Interviewer: The target is an HMA domain-containing protein from Pseudomonadota: MIELVLKDMTCGHCEKRVEQAVKQADPAARLTFDLPKHIVRIETALSLSDVIAILTEAGYPPSA

The starting antibody Fv, numbered sequentially along each chain, is: VH: QVQLVQSGAEVKKPGSSVKVSCKASGYTLTKYFISWVRQAPGQGLEYLGYILSEIDLTNYNEKFKGRVTITADKSTSTAYMELSSLRSEDTAVYYCARRPVSLKKAYKGFVWGQGTMVTVSS VL: DVVMTQSPLSLPVTLGQPASISCRSSQSLLLPNGDNKLNWFQQRPGQSPRRLIYKGSNRDSGVPDRFSGSGSGTDFTLKISRVEAEDVGVYYCMQSPTDLWTFGQGTKLEIK

Designer: Every structure and binding outcome here comes from computation rather than experiment.

Interviewer: Before I order light-chain aspartate 99 to glycine, does it hurt binding?

Designer: Yes, predicted binding suffers. In CDR-L3, Asp99 hydrogen-bonds to target Ser47 and Ser49, including the latter's backbone. Glycine has no side chain to accept those bonds, which may explain why the variant finds no reliable placement.

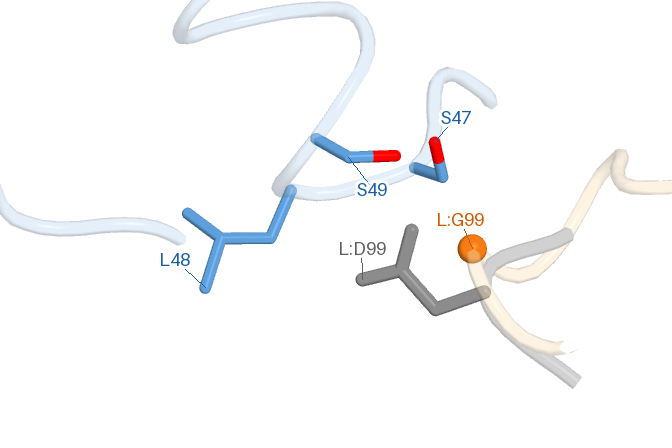
Light-chain aspartate 99 (old, gray) to glycine (new, orange), with target Ser47, Leu48 and Ser49 in blue. These views use one predicted model apiece and draw its polar contacts as dashes; some don't hold up in repeat predictions, and the text doesn't count them.

Interviewer: Does heavy-chain tyrosine 50 to histidine, with light-chain lysine 37 and serine 96 both to arginine, improve binding?

Designer: No, modelled binding worsens. Tyr50 grazes target Leu48 and Ser49, Lys37 forms a salt bridge with target Asp50, and Ser96 has no stable contact. The variant's placement is uncertain, so the cause is unclear.

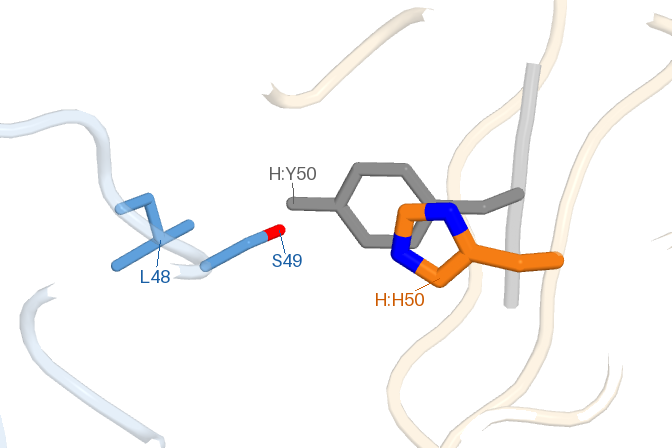
Heavy-chain tyrosine 50 to histidine, with target Leu48 and Ser49.

Interviewer: How does light-chain proline 97 to isoleucine rank against the baseline?

Designer: Above it in predicted binding, so it becomes the baseline. Proline brushes target Ser47 and Asp50, isoleucine only Ser47. Those contacts don't explain the gain; perhaps removing proline lets CDR-L3 settle better.

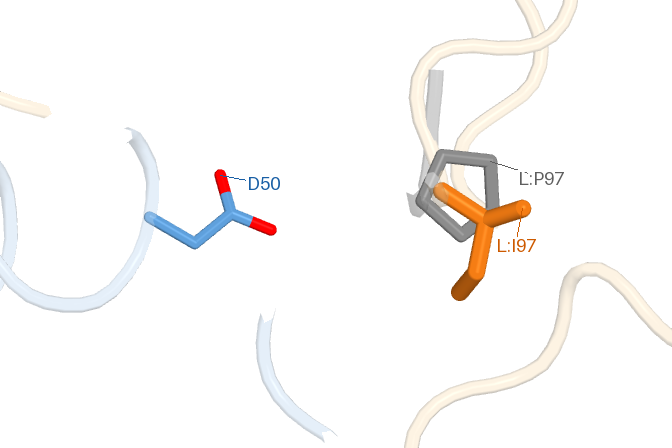
Light-chain proline 97 to isoleucine, with target Asp50.

Interviewer: Heavy-chain threonine 28 to serine: stronger or weaker?

Designer: Neither; predicted binding is about equal. Neither residue steadily touches the target from this CDR-H1 position, and threonine stays.

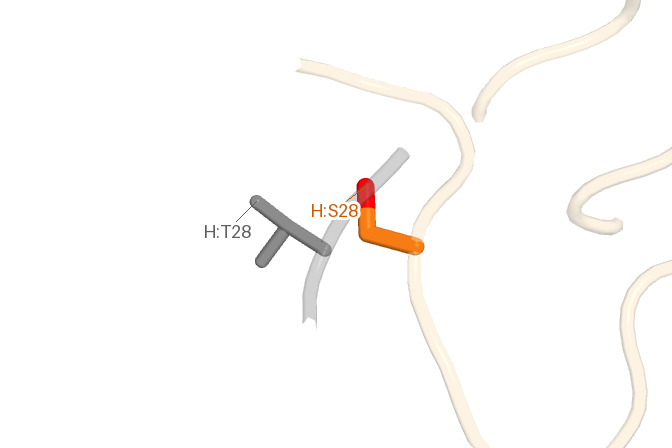
Heavy-chain threonine 28 to serine, with no target residue close enough to draw.

Interviewer: Classify heavy-chain glutamate 54 to phenylalanine and isoleucine 55 to leucine, with light-chain aspartate 99 to serine: enhancing, neutral or detrimental?

Designer: Strongly detrimental, as predicted affinity goes. In CDR-H2, Phe54 meets target Thr56 and Pro61, while position 55 shifts from target Ser63 and Ala64 to Pro61 and Pro62. Ser99 bonds to target Leu48 and Ser49 but misses Ser47. CDR-H3 gains packing, yet heavy-chain Leu57 leaves target Leu48. The new contacts apparently cannot replace the old.

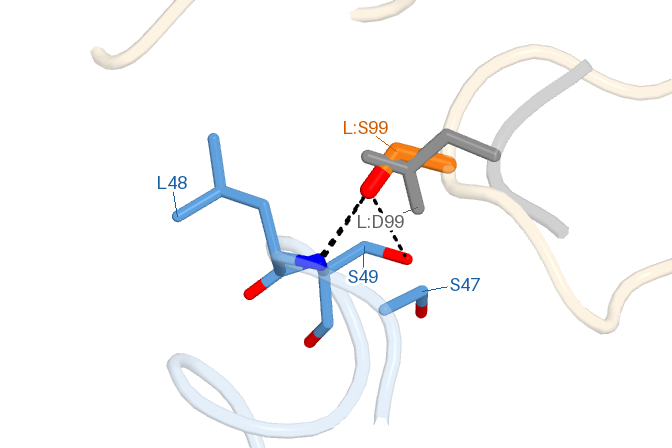
Light-chain aspartate 99 to serine, with target Ser47, Leu48 and Ser49.

Interviewer: Do heavy-chain isoleucine 55 to glutamine and leucine 103 to valine, with light-chain aspartate 99 to leucine, raise, lower or preserve binding?

Designer: They sharply lower predicted binding, leaving no dependable pose. In the baseline, Ile55 rests against target Ser63 and Ala64, and Leu103 against target Ala53 and Glu57. Leucine cannot reproduce Asp99's side-chain hydrogen bonds, though any of these changes could contribute.

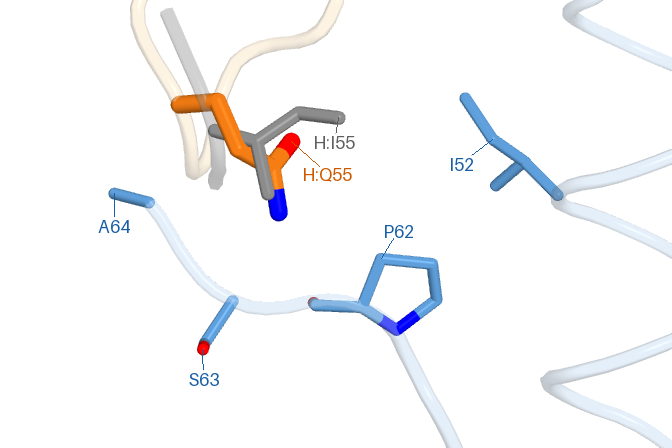
Heavy-chain isoleucine 55 to glutamine, overlaid on the earlier pose, with target Ile52, Pro62, Ser63 and Ala64.

Interviewer: Would light-chain asparagine 33 to histidine and aspartate 99 to phenylalanine hurt binding?

Designer: Yes, predicted binding suffers badly, and the placement is unresolved. Asn33 normally lies against target Ala25. Phenylalanine puts a bulky nonpolar ring where Asp99 bonds to the target's serines, a plausible cause.

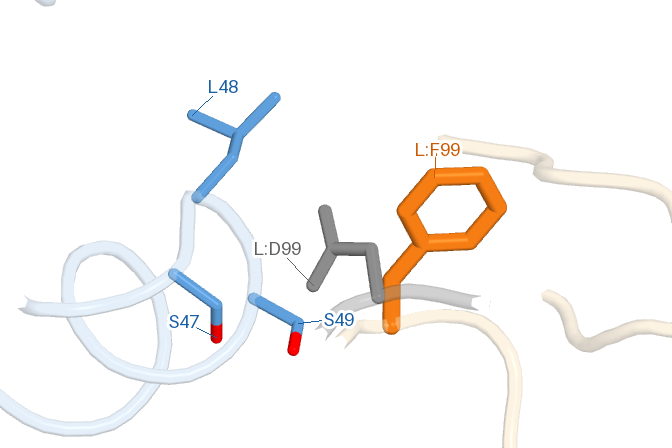
Light-chain aspartate 99 to phenylalanine, with target Ser47, Leu48 and Ser49.

Interviewer: Do light-chain leucine 31 to histidine, lysine 37 to aspartate and threonine 98 to asparagine improve binding?

Designer: No, computed binding worsens. Position 31 loses its packing against target Leu46, and Asp37 faces target Asp50, probably turning attraction into repulsion. Position 98 still skims target Ser47, but light-chain Asp99 loses its bond there.

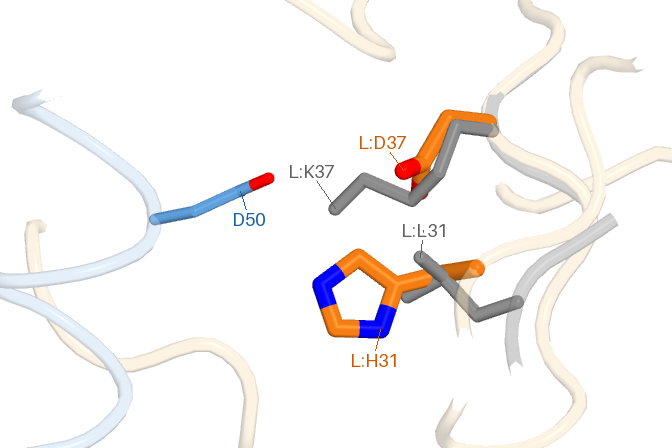
Light-chain leucine 31 to histidine and lysine 37 to aspartate, with target Asp50 and the old binder overlaid on the new pose.

Interviewer: Where does heavy-chain leucine 103 to glutamate, with lysine 108 to leucine on that chain, rank?

Designer: Above the baseline in predicted binding, so both carry forward. Glu103 touches target Ala53 and Glu57 more lightly than leucine, and position 108 has no lasting contact either way. However, heavy-chain Lys104 gains a salt bridge to target Glu57, which may outweigh the lost packing.

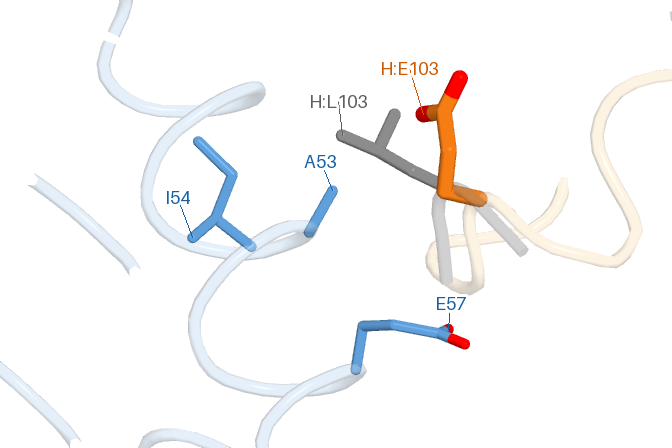
Heavy-chain leucine 103 to glutamate, with target Ala53, Ile54 and Glu57.

Interviewer: Heavy-chain valine 101 to threonine with light-chain isoleucine 97 to tyrosine: stronger or weaker?

Designer: Weaker in the prediction. Val101 sits against Thr56 on the target's helix, whereas the similarly sized but polar threonine only grazes target Ala53. Position 97 brushes target Ser47 either way, so lost packing is a reasonable suspect.

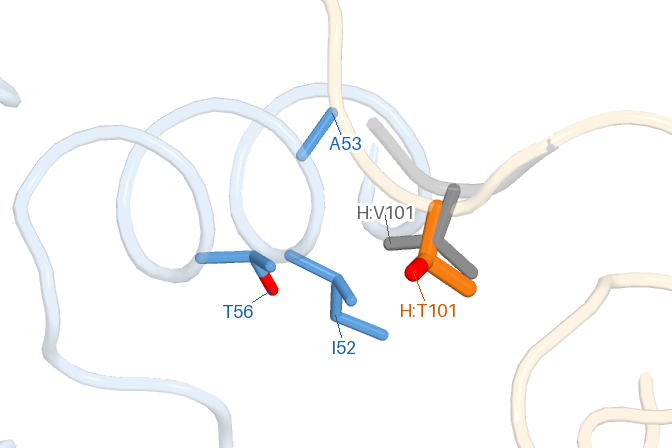
Heavy-chain valine 101 to threonine, with target Ile52, Ala53 and Thr56.

Interviewer: How would you classify heavy-chain arginine 99 to threonine and lysine 104 to asparagine, with light-chain asparagine 33 to lysine?

Designer: Detrimental to modelled affinity. Arg99's hydrogen bond to target Ser49 and Lys104's salt bridge to target Glu57 both disappear, presumably because the replacements are short and uncharged. Position 33 stays against target Ala25.

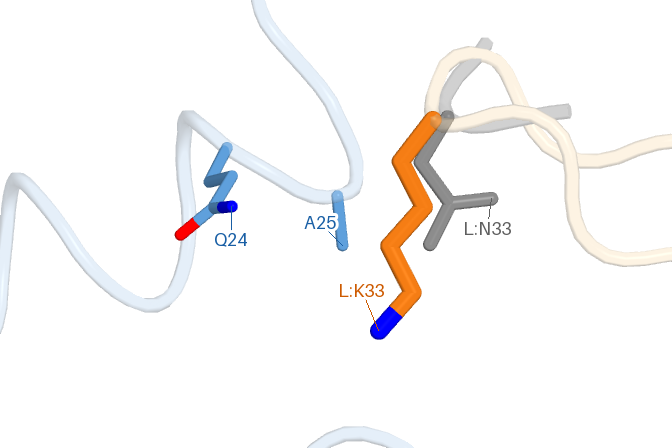
Light-chain asparagine 33 to lysine, with target Gln24 and Ala25.

Interviewer: Do heavy-chain lysine 104 to arginine and light-chain isoleucine 97 to leucine raise, lower or preserve binding?

Designer: They preserve predicted binding, and the baseline stands. Arginine, also long and positive, keeps the packing and salt bridge with target Glu57. Leucine skims target Ser47 as isoleucine does.

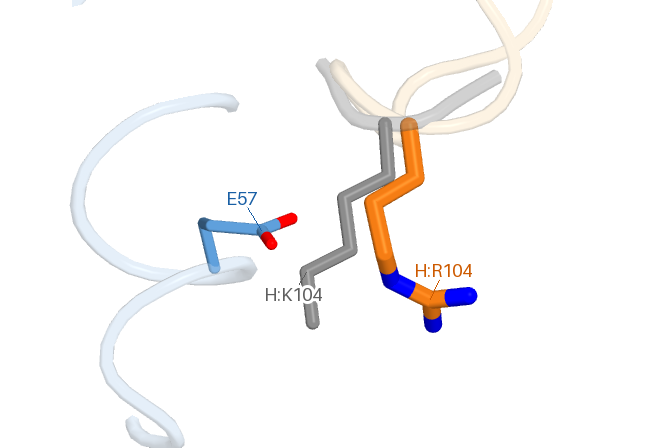
Heavy-chain lysine 104 to arginine, with target Glu57.

Interviewer: Before I order heavy-chain phenylalanine 33 to leucine and arginine 99 to tyrosine, with light-chain lysine 37 to leucine, do they hurt?

Designer: Yes, predicted binding falls steeply, with no trustworthy pose. The step alters Phe33's packing against target Ser49 and Ile52, Arg99's bond to Ser49 and Lys37's salt bridge to target Asp50 together, so their shares can't be separated.

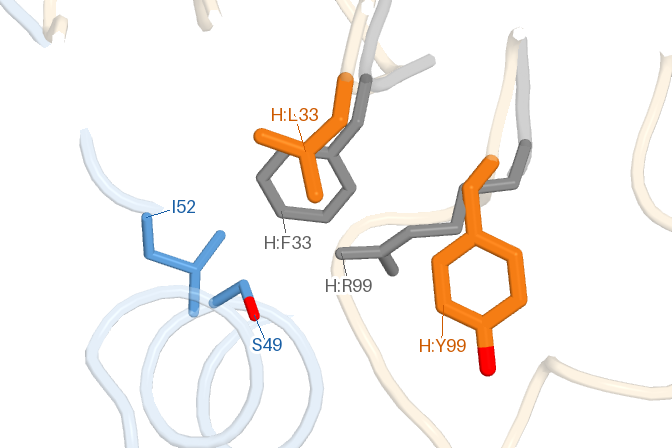
Heavy-chain phenylalanine 33 to leucine and arginine 99 to tyrosine, overlaid on the earlier pose, with target Ser49 and Ile52.

Interviewer: Does heavy-chain phenylalanine 33 to glutamine, with light-chain asparagine 33 to valine and isoleucine 97 to histidine, improve binding?

Designer: No, modelled binding is far worse. Gln33 loses target Ile52 and scarcely reaches Ser49, while Val33 keeps target Ala25 and His97 makes only glancing contact. Despite some new packing, heavy-chain Val101 leaves target Thr56, and both the salt bridge to target Glu57 and the hydrogen bond to target Ser47 break. The aromatic ring may help seat the whole interface.

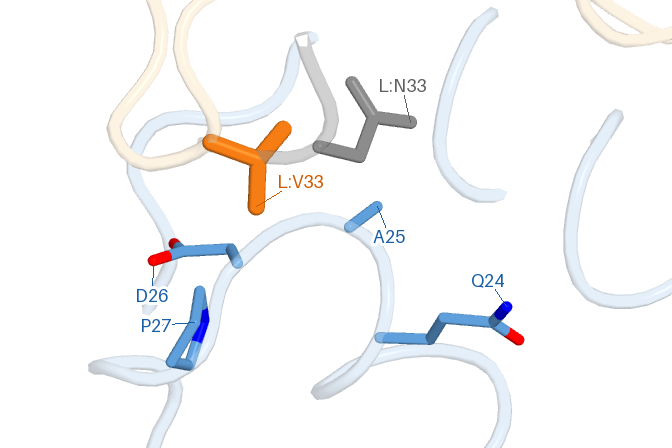
Light-chain asparagine 33 to valine, with target Gln24 through Pro27.

Interviewer: How does heavy-chain valine 101 to leucine with light-chain proline 32 to valine rank?

Designer: Below the baseline in predicted binding. They keep their respective contacts with target Thr56 and Pro27, but heavy-chain Leu52 comes away from target Ile52. The altered shapes may disturb neighbouring packing.

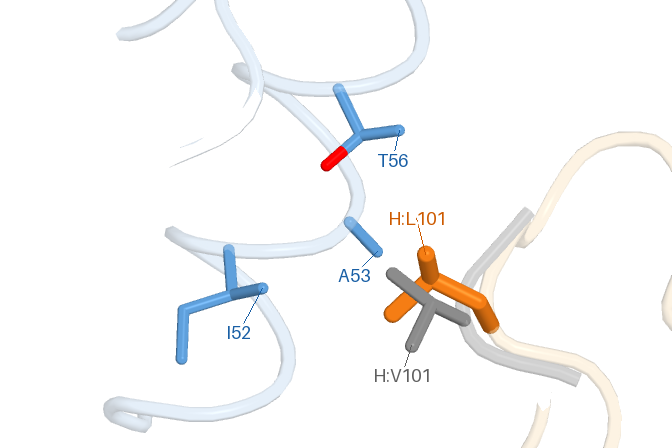
Heavy-chain valine 101 to leucine, with target Ile52, Ala53 and Thr56.

Interviewer: Heavy-chain arginine 99 to glutamate with light-chain serine 96 to asparagine: stronger or weaker?

Designer: Much weaker, by prediction. Glu99 loses the hydrogen bond to target Ser49, and its charge may suit a surface bearing Asp50 poorly. Position 96 still grazes target Asp50 but leaves Ser47. Light-chain Pro32 gains target Ala25, apparently too little to compensate.

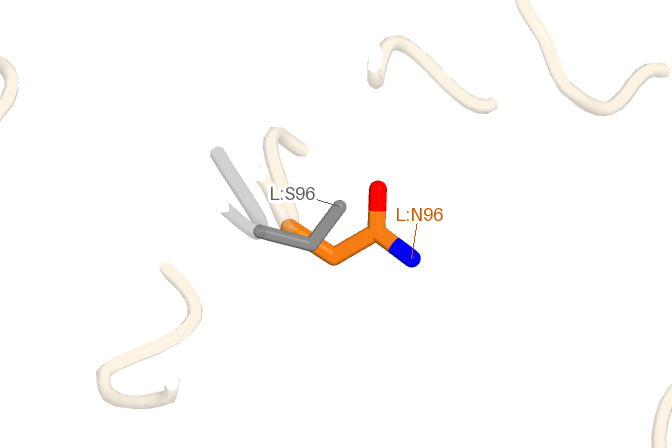
Light-chain serine 96 to asparagine, with no target residue near enough to draw.

Interviewer: Classify heavy-chain glutamate 103 to leucine and tyrosine 107 to histidine, with light-chain leucine 100 to asparagine.

Designer: Enhancing for predicted affinity, and all join the baseline. Restored Leu103 turns light contact into packing against target Ala53, Ile54 and Glu57, and heavy-chain Lys104 keeps its salt bridge without Glu103. The other positions have no steady target contact before or after, though they could act indirectly.

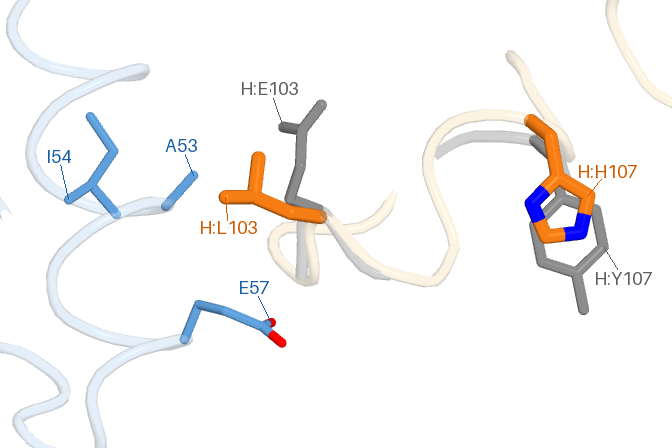
Heavy-chain glutamate 103 to leucine and tyrosine 107 to histidine, with target Ala53, Ile54 and Glu57.

Interviewer: Do heavy-chain leucine 57 to phenylalanine and valine 101 to isoleucine raise, lower or preserve binding?

Designer: They greatly lower expected binding. Position 57 still meets target Leu48 and Ile52, and position 101 target Thr56. But heavy-chain Phe33 loses target Ile52, and heavy-chain Ile55 loses target Ser63, suggesting that extra bulk pushes neighbours away.

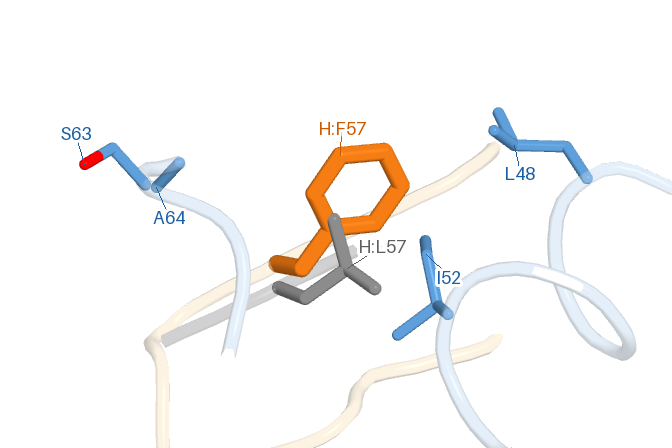
Heavy-chain leucine 57 to phenylalanine, with target Leu48, Ile52, Ser63 and Ala64 and the old binder overlaid on the new pose.

Interviewer: Which design comes out best?

Designer: The one with heavy-chain His107 and Leu108 and light-chain Ile97 and Asn100. Its predicted binding is far better than the start's, with a moderately confident interface: VH: QVQLVQSGAEVKKPGSSVKVSCKASGYTLTKYFISWVRQAPGQGLEYLGYILSEIDLTNYNEKFKGRVTITADKSTSTAYMELSSLRSEDTAVYYCARRPVSLKKAHLGFVWGQGTMVTVSS VL: DVVMTQSPLSLPVTLGQPASISCRSSQSLLLPNGDNKLNWFQQRPGQSPRRLIYKGSNRDSGVPDRFSGSGSGTDFTLKISRVEAEDVGVYYCMQSITDNWTFGQGTKLEIK

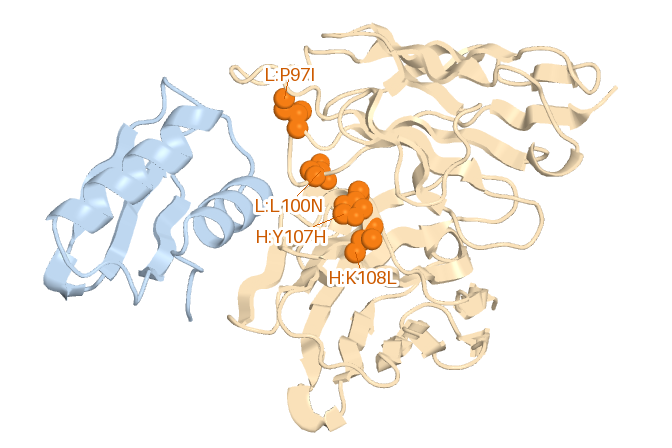
The final complex, with the target pale blue, the binder pale orange and side chains differing from the start as orange spheres.

Interviewer: What does this target want from a binder?

Designer: The predictions favor light-chain Asp99 hydrogen-bonding around target Ser49, light-chain Lys37 opposite target Asp50, and lysine or arginine at heavy-chain 104 opposite target Glu57. They also favor keeping heavy-chain Arg99, although its hydrogen bond is not evident in the final model, and isoleucine over proline at light-chain 97.

For packing, they favor aromatic Phe33 and aliphatic Leu52, Leu57, Val101 and Leu103 on the heavy chain against the target's helix, with Ile55 on the target's tail. Light-chain Leu31, Pro32 and Asn33 cover target Leu46, Pro27 and Ala25.

Most steps combine changes, so individual preferences are inferences. Still, the predictions argue against replacing light-chain Asp99, putting negative charge near target Asp50, or enlarging hydrophobic side chains that already fit.